# Mutating an antibody Fv against Photorhabdus Lectin A

The target was Lectin A from Photorhabdus laumondii subsp. laumondii.

Target sequence: MSDWSGSVPANAENGKSTGLILKQGDTISVVAHGWVKYGRDNVEWAAPDGPVPNNPQPSSIATLVAKIANKKFAIGNGVLHKTVPVDGELILLFNDVPGTFGDNSGEFQVEVIIESRYSPLK

Starting antibody Fv: VH: QVQLVQSGAEVKKPGASVKVSCKASGYTYTHPYDEWVRQAPRQGLEWMGEISFSTGETRLNQKFKDRVTMTRDTSTSTVYMELSSLRSEDTAVYYCARSNATANMLYWGQGTLVTVSS VL: DIVMTQTPLSLSVTPGQPASISCRSSQSLYDEDELGLFYWYLHKPGQPPQLLIYEISIRLSGVPDRFSGSGSGTDFTLKISRVEAEDVGVYYCMQDYEYPYTFGGGTKVEIK

The predicted pose of the binder on its target:
């Protein structure tokens, strides 16, 4: 059972708020799948790990990422047993360049599990 | 379309305080962070601290910790930076800058000149 | 605090010639998963600073492709393949890897 599941639209410049409030030291896992289009050219497709091989990008552009507080983290197809490094709400985002989201389409399907909650007083 | 509008220039005496405002418009991201950055005459850029607009939590440069306060008013989309116990070396242009989901300090206010003179 | 050291302190460039600006951090700006970490800003006279490049190498929309960023660890470079008059100003590197955020000392670029 995931603690959150939902879609992350490729055209959501503000990302997708999950409502999950994380604390430093929590452990989470994320899995994602799907295909999105980040442009109008036939080769501009991406999985959560990034663009298809015949149109590679040299950076994190067109990948699934997480934002917690003012920090951004790679997610891609998923992370397992990741220790949360800062407090904040988990935001999921298709990592495109600001101002270029308008012609993006499709969405990733993403599941998040909170494996454990850190408690320093226990 | 995103615009950060800062309050006007201030002239202060040593020992006084100044409060600079920064009002955001055209902005839709729900978890922005606002940074305050200053530049003294003929100097580089200096980060003073940041505030979470959504929670009001702050991270302050220890250089200013006891003299700087940052607050926000969600109803007016405004953040504030107050610097107390002003000294002549606090004469600078003070900028607010706001993140979006993808980049830090993406949007900048026009700057507020604060002059501290006896 | 992470010290960001920029070289050179100033450049006087013939129009159309390349420019290269180096920024070295006092500690590695590496994290296995964290993105962001390193930025380039341009501060033109009479204007606020403007973001050019985020995540080391990603140009903001509207920034000409003559600007390129590269680097890793402690060594980062901004290159301008052909300097134009509109590129005049002071360039700053910045890190948000850890608090406090720090800027480099700046590199003034001017046309000779």
């Amino acid at each position: 059972m995931s603690d959150w599941s939902g879609s992350v639209p490729a055209n959501a410049e503000n990302g997708k708020s999950t409502g999950l409030i994380l604390k430093q030291g929590d452990t989470i896992s994320v899995v994602a799948h799907g295909w999105v289009k980040y442009g109008r050219d036939n080769v501009e497709w991406a999985a959560p790990d990034g663009p298809v091989p015949n149109n590679p990008q040299p950076s994190s552009i067109a990948t699934l990422v997480a934002k917690i507080a003012n920090k951004k983290f790679a997610i891609g197809n998923g992370v397992l047993h990741k220790t949360v490094p800062v407090d904040g709400e988990l935001i999921l985002l298709f990592n495109d360049v600001p101002g270029t989201f308008g012609d993006n389409s499709g969405e990733f399907q993403v599941e998040v599990i909170i494996e454990s909650r850190y408690s320093p007083l226990k | 379309q995103v615009q950060l509008v800062q309050s006007g220039a201030e002239v202060k005496k040593p020992g006084a305080s100044v409060k600079v405002s920064c009002k955001a418009s055209g902005y839709t991201y729900t978890h922005p962070y606002d940074e305050w950055v200053r530049q003294a005459p003929r100097q580089g850029l200096e980060w003073m601290g940041e505030i979470s607009f959504s929670t009001g939590e702050t991270r302050l440069n220890q250089k200013f910790k006891d003299r700087v306060t940052m607050t926000r008013d969600t109803s007016t989309s405004t953040v504030y930076m107050e610097l107390s116990s002003l000294r002549s070396e606090d004469t600078a242009v003070y900028y607010c800058a706001r993140s979006n989901a993808t980049a830090n300090m993406l949007y900048w206010g026009q700057g507020t000149l604060v002059t501290v003179s006896s | 605090d992470i010290v960001m050291t920029q070289t050179p302190l100033s450049l006087s460039v013939t129009p159309g010639q390349p420019a290269s600006i180096s920024c070295r951090s006092s500690q590695s700006l590496y994290d296995e998963d964290e993105l962001g970490l390193f930025y380039w800003y341009l501060h033109k006279p009479g204007q606020p600073p403007q973001l050019l490049i985020y995540e080391i190498s990603i140009r903001l929309s509207g920034v000409p492709d003559r600007f390129s960023g590269s680097g890793s660890g402690t060594d980062f470079t901004l290159k301008i393949s052909r300097v134009e008059a509109e590129d005049v100003g002071v360039y700053y590197c910045m890190q948000d890897y850890e608090y406090p955020y720090t800027f480099g000392g700046g590199t003034k670029v001017e046309i000779k």

Every structure and binding outcome here was predicted by computer, and none was measured. Numbering is sequential along each chain, with H: and L: marking the antibody's heavy and light chains and target residues left unprefixed.

## Trial 1: H:Y33F

After H:Y33F, the antibody was predicted to bind tighter, and this variant became the reference, the best design so far. Both rings lay against A69 and N70, so this CDR-H1 position gave up only a hydroxyl. Elsewhere, L:Y97 lost its backbone hydrogen bond to K71. These contacts did not explain the gain.

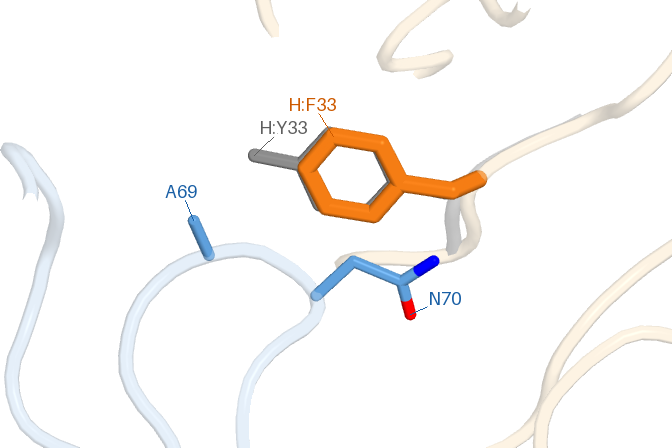
H:Y33F beside A69 and N70, with the old side chain gray, the new one orange and target residues blue. In every panel, a dashed line is a polar contact in that particular model; only those that persist from model to model count as bonds in the text.

## Trial 2: L:E34W + L:L35Y

Once L:E34W + L:L35Y was introduced, the modelled interaction weakened sharply, and the reference stood. In CDR-L1, tryptophan exchanged a salt bridge to K71 for packing along K71, K72, F73 and P85. Tyrosine kept leucine's contacts with S60, V65 and K72 through A74. The rings may have been too bulky for this stretch, though neither was tested alone.

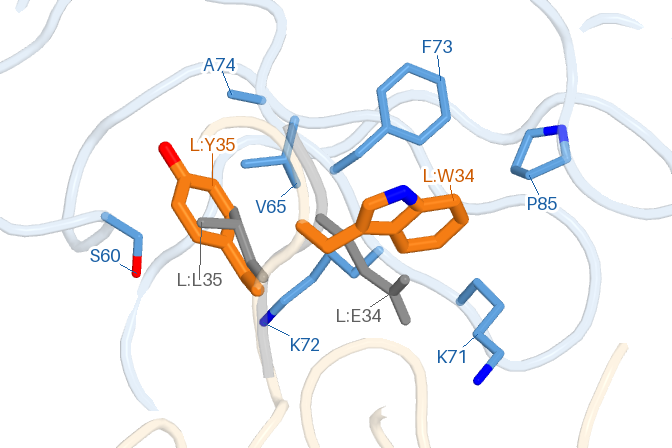
L:E34W + L:L35Y with S60, V65, K71 through A74 and P85.

## Trial 3: H:T102F + L:D33Q

The prediction for H:T102F + L:D33Q was strongly affinity-reducing, so both were dropped. Where threonine had packed against P98, phenylalanine also reached E13, L93 and F101, but its CDR-H3 neighbor H:A101 lost N14 and L93. Glutamine reduced the L:D33 salt bridge with K82 to a hydrogen bond, although L:D31 took up the charge pairing. Crowding, the lost charge or both could have been responsible.

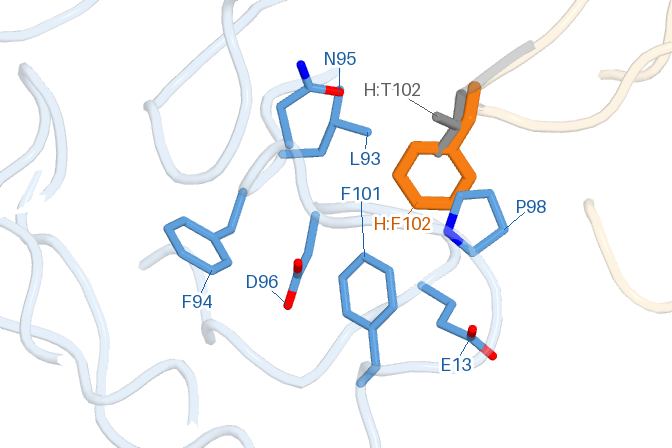
H:T102F among E13, L93, P98 and F101.

## Trial 4: L:E32P + L:E34V + L:Y97A

Introducing L:E32P + L:E34V + L:Y97A raised predicted binding, and all three entered the reference. Valine stayed against F73 while giving up the K71 salt bridge. L:E32 had only grazed K82, and proline made no lasting contact; L:97 in CDR-L3 remained on the fringe of K71. With no new contact to credit, one possibility is that proline steadied CDR-L1.

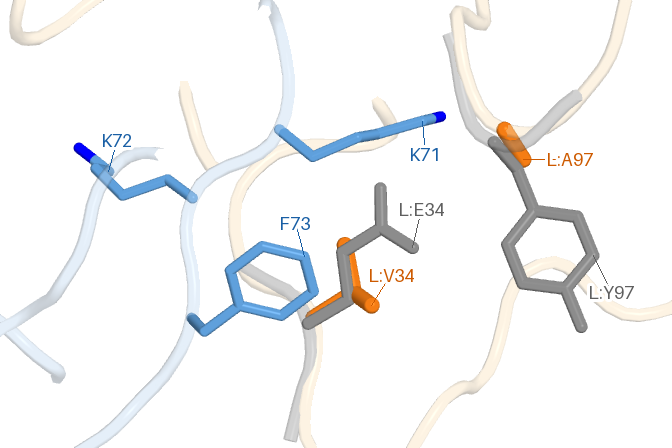
L:E34V + L:Y97A near K71, K72 and F73.

## Trial 5: H:D34F + L:I56T

The H:D34F + L:I56T variant looked like a much worse binder than the reference in the prediction and was discarded. Neither position held steady contact with the target, before or after. Elsewhere, H:T28 lost its hydrogen bond to N14 while others formed to K67 and N70. The cost was presumably indirect, perhaps through altered loop shape.

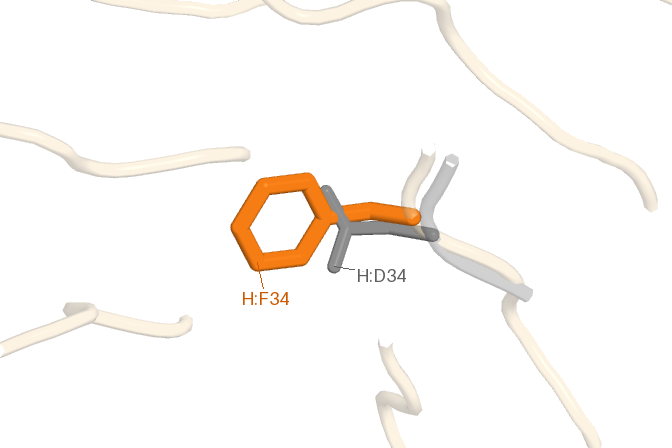
H:D34F, with no target residue close enough to draw.

## Trial 6: H:E50Q + H:A101S + H:L106M

Computed binding strength for H:E50Q + H:A101S + H:L106M was far lower than for the reference, which was kept. Serine touched E13 instead of N14 and L93, and methionine lost leucine's hold on P98. H:50 only skimmed N70 either way. Reduced nonpolar packing by CDR-H3 is a plausible cause, but the mutations could not be separated.

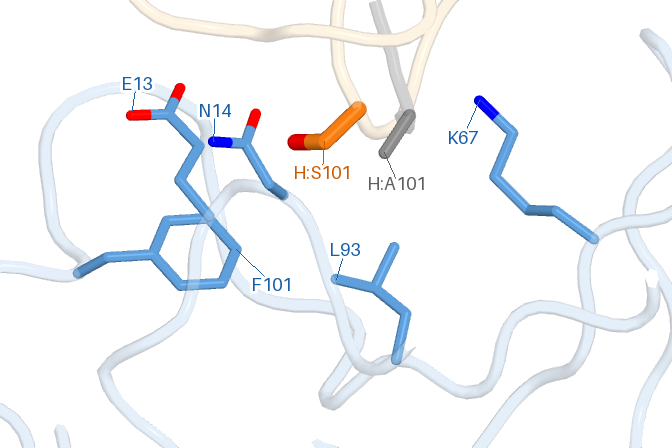
H:A101S with E13, N14, K67, L93 and F101.

## Trial 7: H:F33Y

After H:F33Y, the antibody was expected to bind about as before, so phenylalanine stayed. The restored tyrosine covered the same A69 and N70, and H:N104 gained a hydrogen bond to N70. The advantage seen in trial 1 apparently depended on the surrounding sequence.

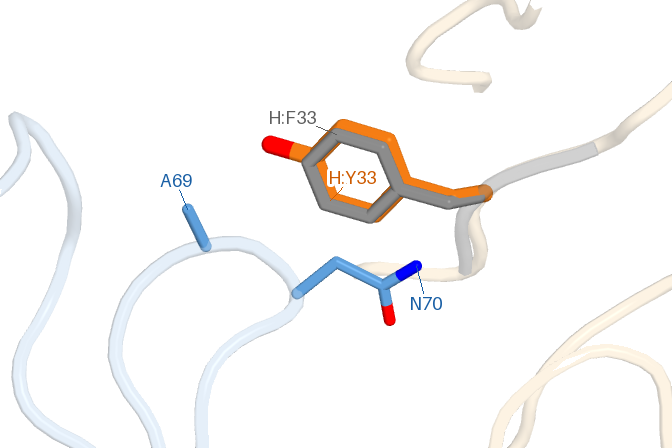
H:F33Y beside A69 and N70.

## Trial 8: H:A101F

With H:A101F in place, the predicted interaction weakened, and alanine was retained. Alanine had nestled against N14 and L93. Phenylalanine spread across G15, A66, K67 and I91 through L93, keeping the backbone hydrogen bond to K67. However, the hydrogen bonds from H:T28 to N14 and H:H31 to E89 disappeared, suggesting that the ring's extra packing came at the expense of CDR-H1's position.

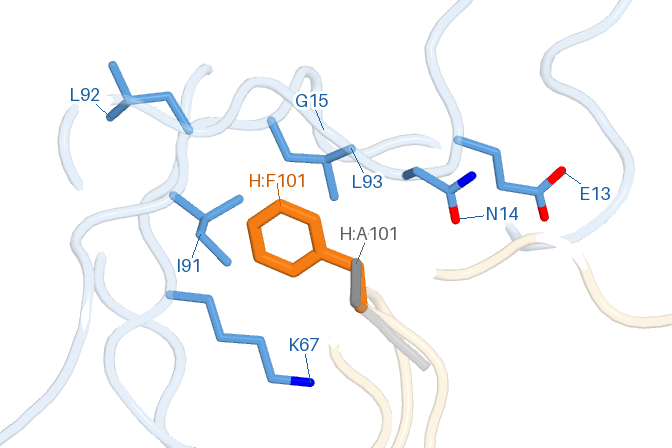
H:A101F among N14, G15, K67 and I91 through L93.

## Trial 9: H:T28H + L:D96E

H:T28H + L:D96E was computed to be affinity-reducing and was set aside. Histidine merely brushed N14, where threonine had made a hydrogen bond. Glutamate preserved the backbone bond from L:96 to K71, while L:L35 slipped away from V65. Either loss may have mattered, and new light-chain hydrogen bonds to N70 did not appear to compensate.

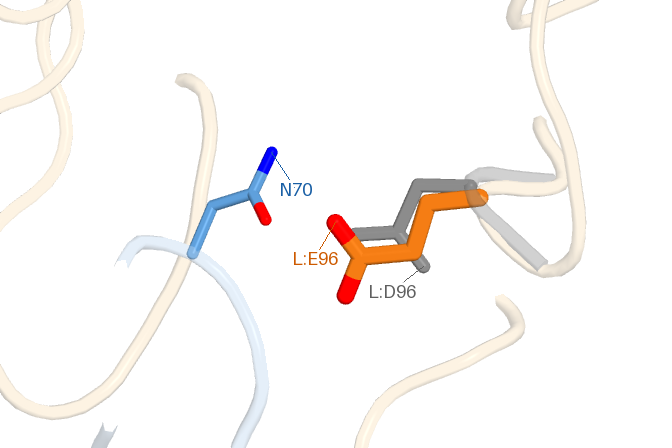
L:D96E near N70.

## Trial 10: L:V34E

Introducing L:V34E left predicted binding essentially intact, and valine stayed. Glutamate recovered the K71 salt bridge and still touched F73, while L:D96 lost its backbone bond to K71. The salt bridge seemed to offer little net benefit, as often happens when charged groups must give up water to pair.

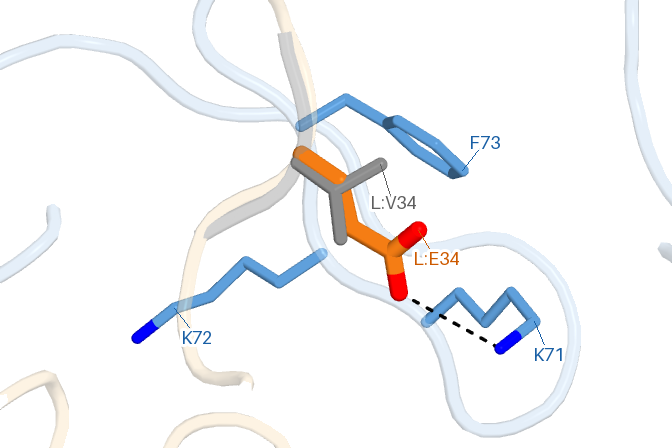
L:V34E with K71, K72 and F73.

## Trial 11: H:N100A + L:I56T

The modelled H:N100A + L:I56T variant looked like a slightly better binder and became the reference. H:100 bonded to K67 through backbone, an interaction that survived the change to alanine, and L:56 still made no steady contact. Nearby, H:T102 moved from P98 to L93, which H:A101 released, and hydrogen-bonded to the backbone of D96. H:N104 also bonded to N70.

A small CDR-H3 rearrangement may explain the edge, though neither mutation was isolated. The presence of L:I56T here made H:D34F the likelier culprit in trial 5.

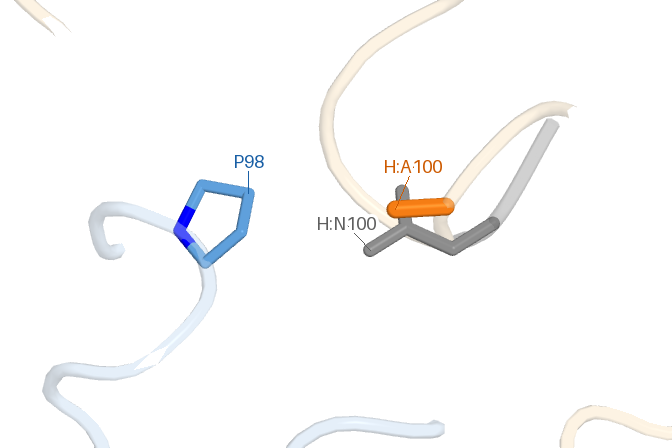
H:N100A near P98.

## Trial 12: H:F33N + H:N104S + L:L35D

Predicted binding strength for H:F33N + H:N104S + L:L35D fell far below the reference, and none was kept. Aspartate retained the backbone pairing with K72 and hydrogen-bonded to S60, but lost all of leucine's packing, including V65, F73 and A74. Asparagine traded the ring's packing for a hydrogen bond to N70, while serine lost the one H:N104 had made. A charge probably suited leucine's largely nonpolar patch poorly, although all three mutations could have contributed.

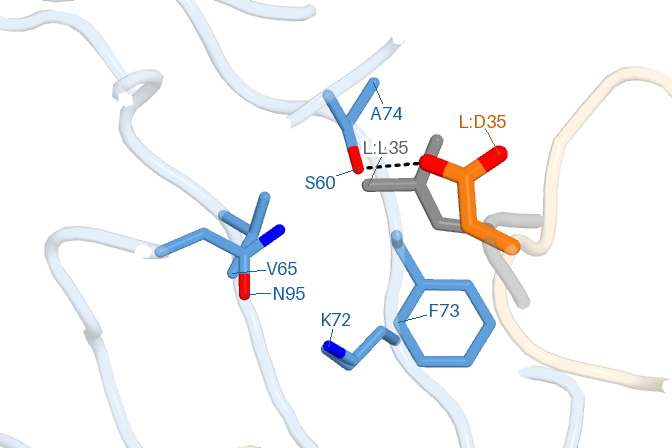
L:L35D with S60, V65, K72 through A74 and N95.

## Trial 13: H:F33Y + H:T102V + L:V34E

After H:F33Y + H:T102V + L:V34E, predicted binding was much as before, leaving the reference in place. Valine at H:102 could not make threonine's hydrogen bond to D96, but kept the backbone bond to K72 and rested on L93 and P98. Its similar size may explain the tolerance. Tyrosine again covered A69 and N70, and glutamate again paired with K71.

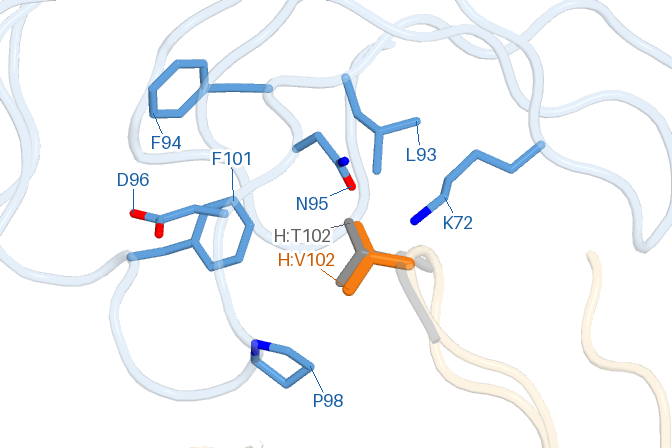
H:T102V with K72, L93, D96 and P98.

## Trial 14: H:F33Y

When H:F33Y was introduced alone into this reference, the modelled interaction persisted about unchanged, and the mutation was not adopted. Packing on A69 and N70 survived, although H:E50 lost its hydrogen bond to N70. As in trial 7, the hydroxyl seemed to matter little.

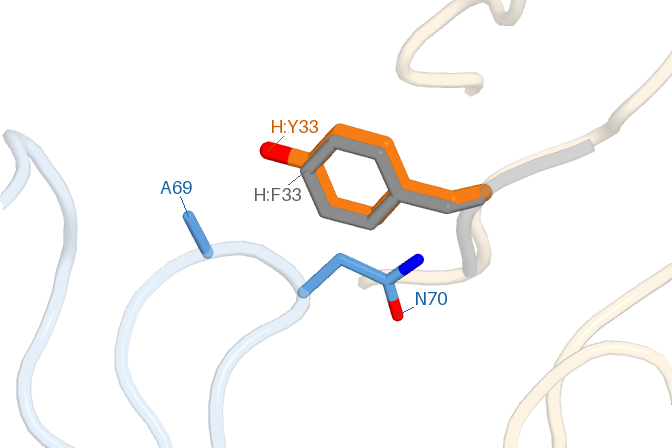
H:F33Y against A69 and N70.

## Trial 15: L:S61V

L:S61V was predicted to be affinity-neutral, so serine remained. This CDR-L2 position made only glancing contact with V97, P98 and T100, and valine added equally faint contact with R40 and G99. It probably sat too far out on the rim for a more hydrophobic side chain to help.

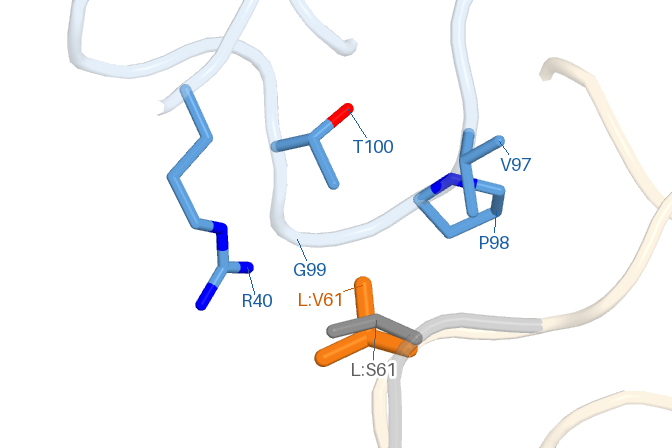
L:S61V near R40 and V97 through T100.

## Trial 16: H:F33Y + H:A103P + L:V34R

Introducing H:F33Y + H:A103P + L:V34R left computed binding roughly level, and the reference stood. Proline settled onto P98, which alanine had scarcely reached, and tyrosine kept the usual ring contacts. Arginine packed against K71 and F73 despite sharing the lysine's positive charge. L:34 thus appeared to tolerate either charge, although gains and losses could have cancelled.

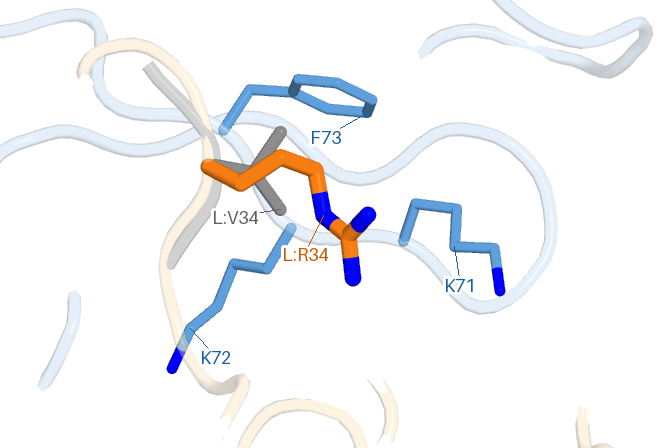
L:V34R beside K71, K72 and F73.

## Trial 17: H:L106M + L:L60F + L:D96W

The H:L106M + L:L60F + L:D96W variant was predicted to be a worse binder and was not carried forward. Methionine and phenylalanine both maintained the leucines' contact with P98. Tryptophan kept the backbone bond to K71 and pressed onto N70, which lost its packing with H:F33 and its hydrogen bond with H:E35. The large ring may have displaced those partners, but it was not tested alone.

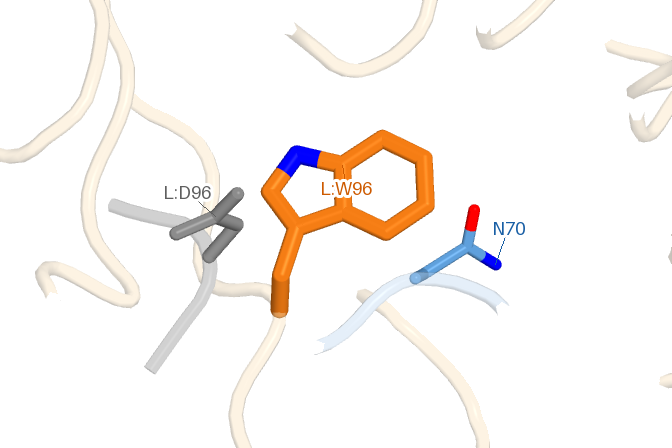
L:D96W beside N70.

## The resulting design

The best design came from trial 11 and was predicted to bind far better than the start, with a confidently modelled interface. It carried H:Y33F + H:N100A + L:E32P + L:E34V + L:I56T + L:Y97A.

Final sequence: VH: QVQLVQSGAEVKKPGASVKVSCKASGYTYTHPFDEWVRQAPRQGLEWMGEISFSTGETRLNQKFKDRVTMTRDTSTSTVYMELSSLRSEDTAVYYCARSAATANMLYWGQGTLVTVSS VL: DIVMTQTPLSLSVTPGQPASISCRSSQSLYDPDVLGLFYWYLHKPGQPPQLLIYETSIRLSGVPDRFSGSGSGTDFTLKISRVEAEDVGVYYCMQDAEYPYTFGGGTKVEIK

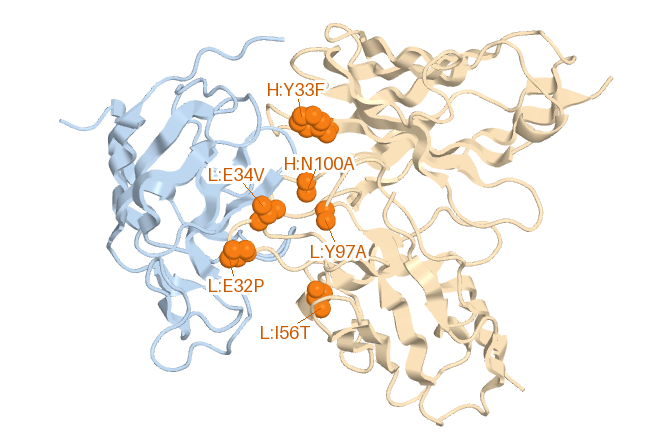
The final complex, with the target pale blue, the antibody pale orange and the mutated side chains as orange spheres.

## What Lectin A wants from a binder

The predictions favored an interface built on backbone hydrogen bonds: H:100 and H:101 to K67, H:102 and L:35 to K72, L:33 to A74, and L:96 to K71. Around these, they favored modest side chains, with leucine at L:35 on the V65, F73 and A74 patch, alanine at H:101, and threonine or valine at H:102.

The preferred designs placed an aromatic ring at H:33 over A69 and N70, with H:E35, H:E50 and H:N104 available as polar partners for N70. In the best model, H:T28 and H:H31 hydrogen-bonded to N14 and E89, the acidic L:D33 and L:E55 paired with K82 and K72, and H:L106, L:Y54 and L:L60 gave P98 a hydrophobic surface. L:34 tolerated valine, glutamate or, in combination, arginine.

The predictions argued against a large ring at H:101. Less certainly, because those mutations came in groups, they also disfavored charge at L:35 and bulky aromatics at H:34, H:102, L:34, L:35 and L:96. Overall, they favored preserving the fit of the loops over adding contacts with larger side chains.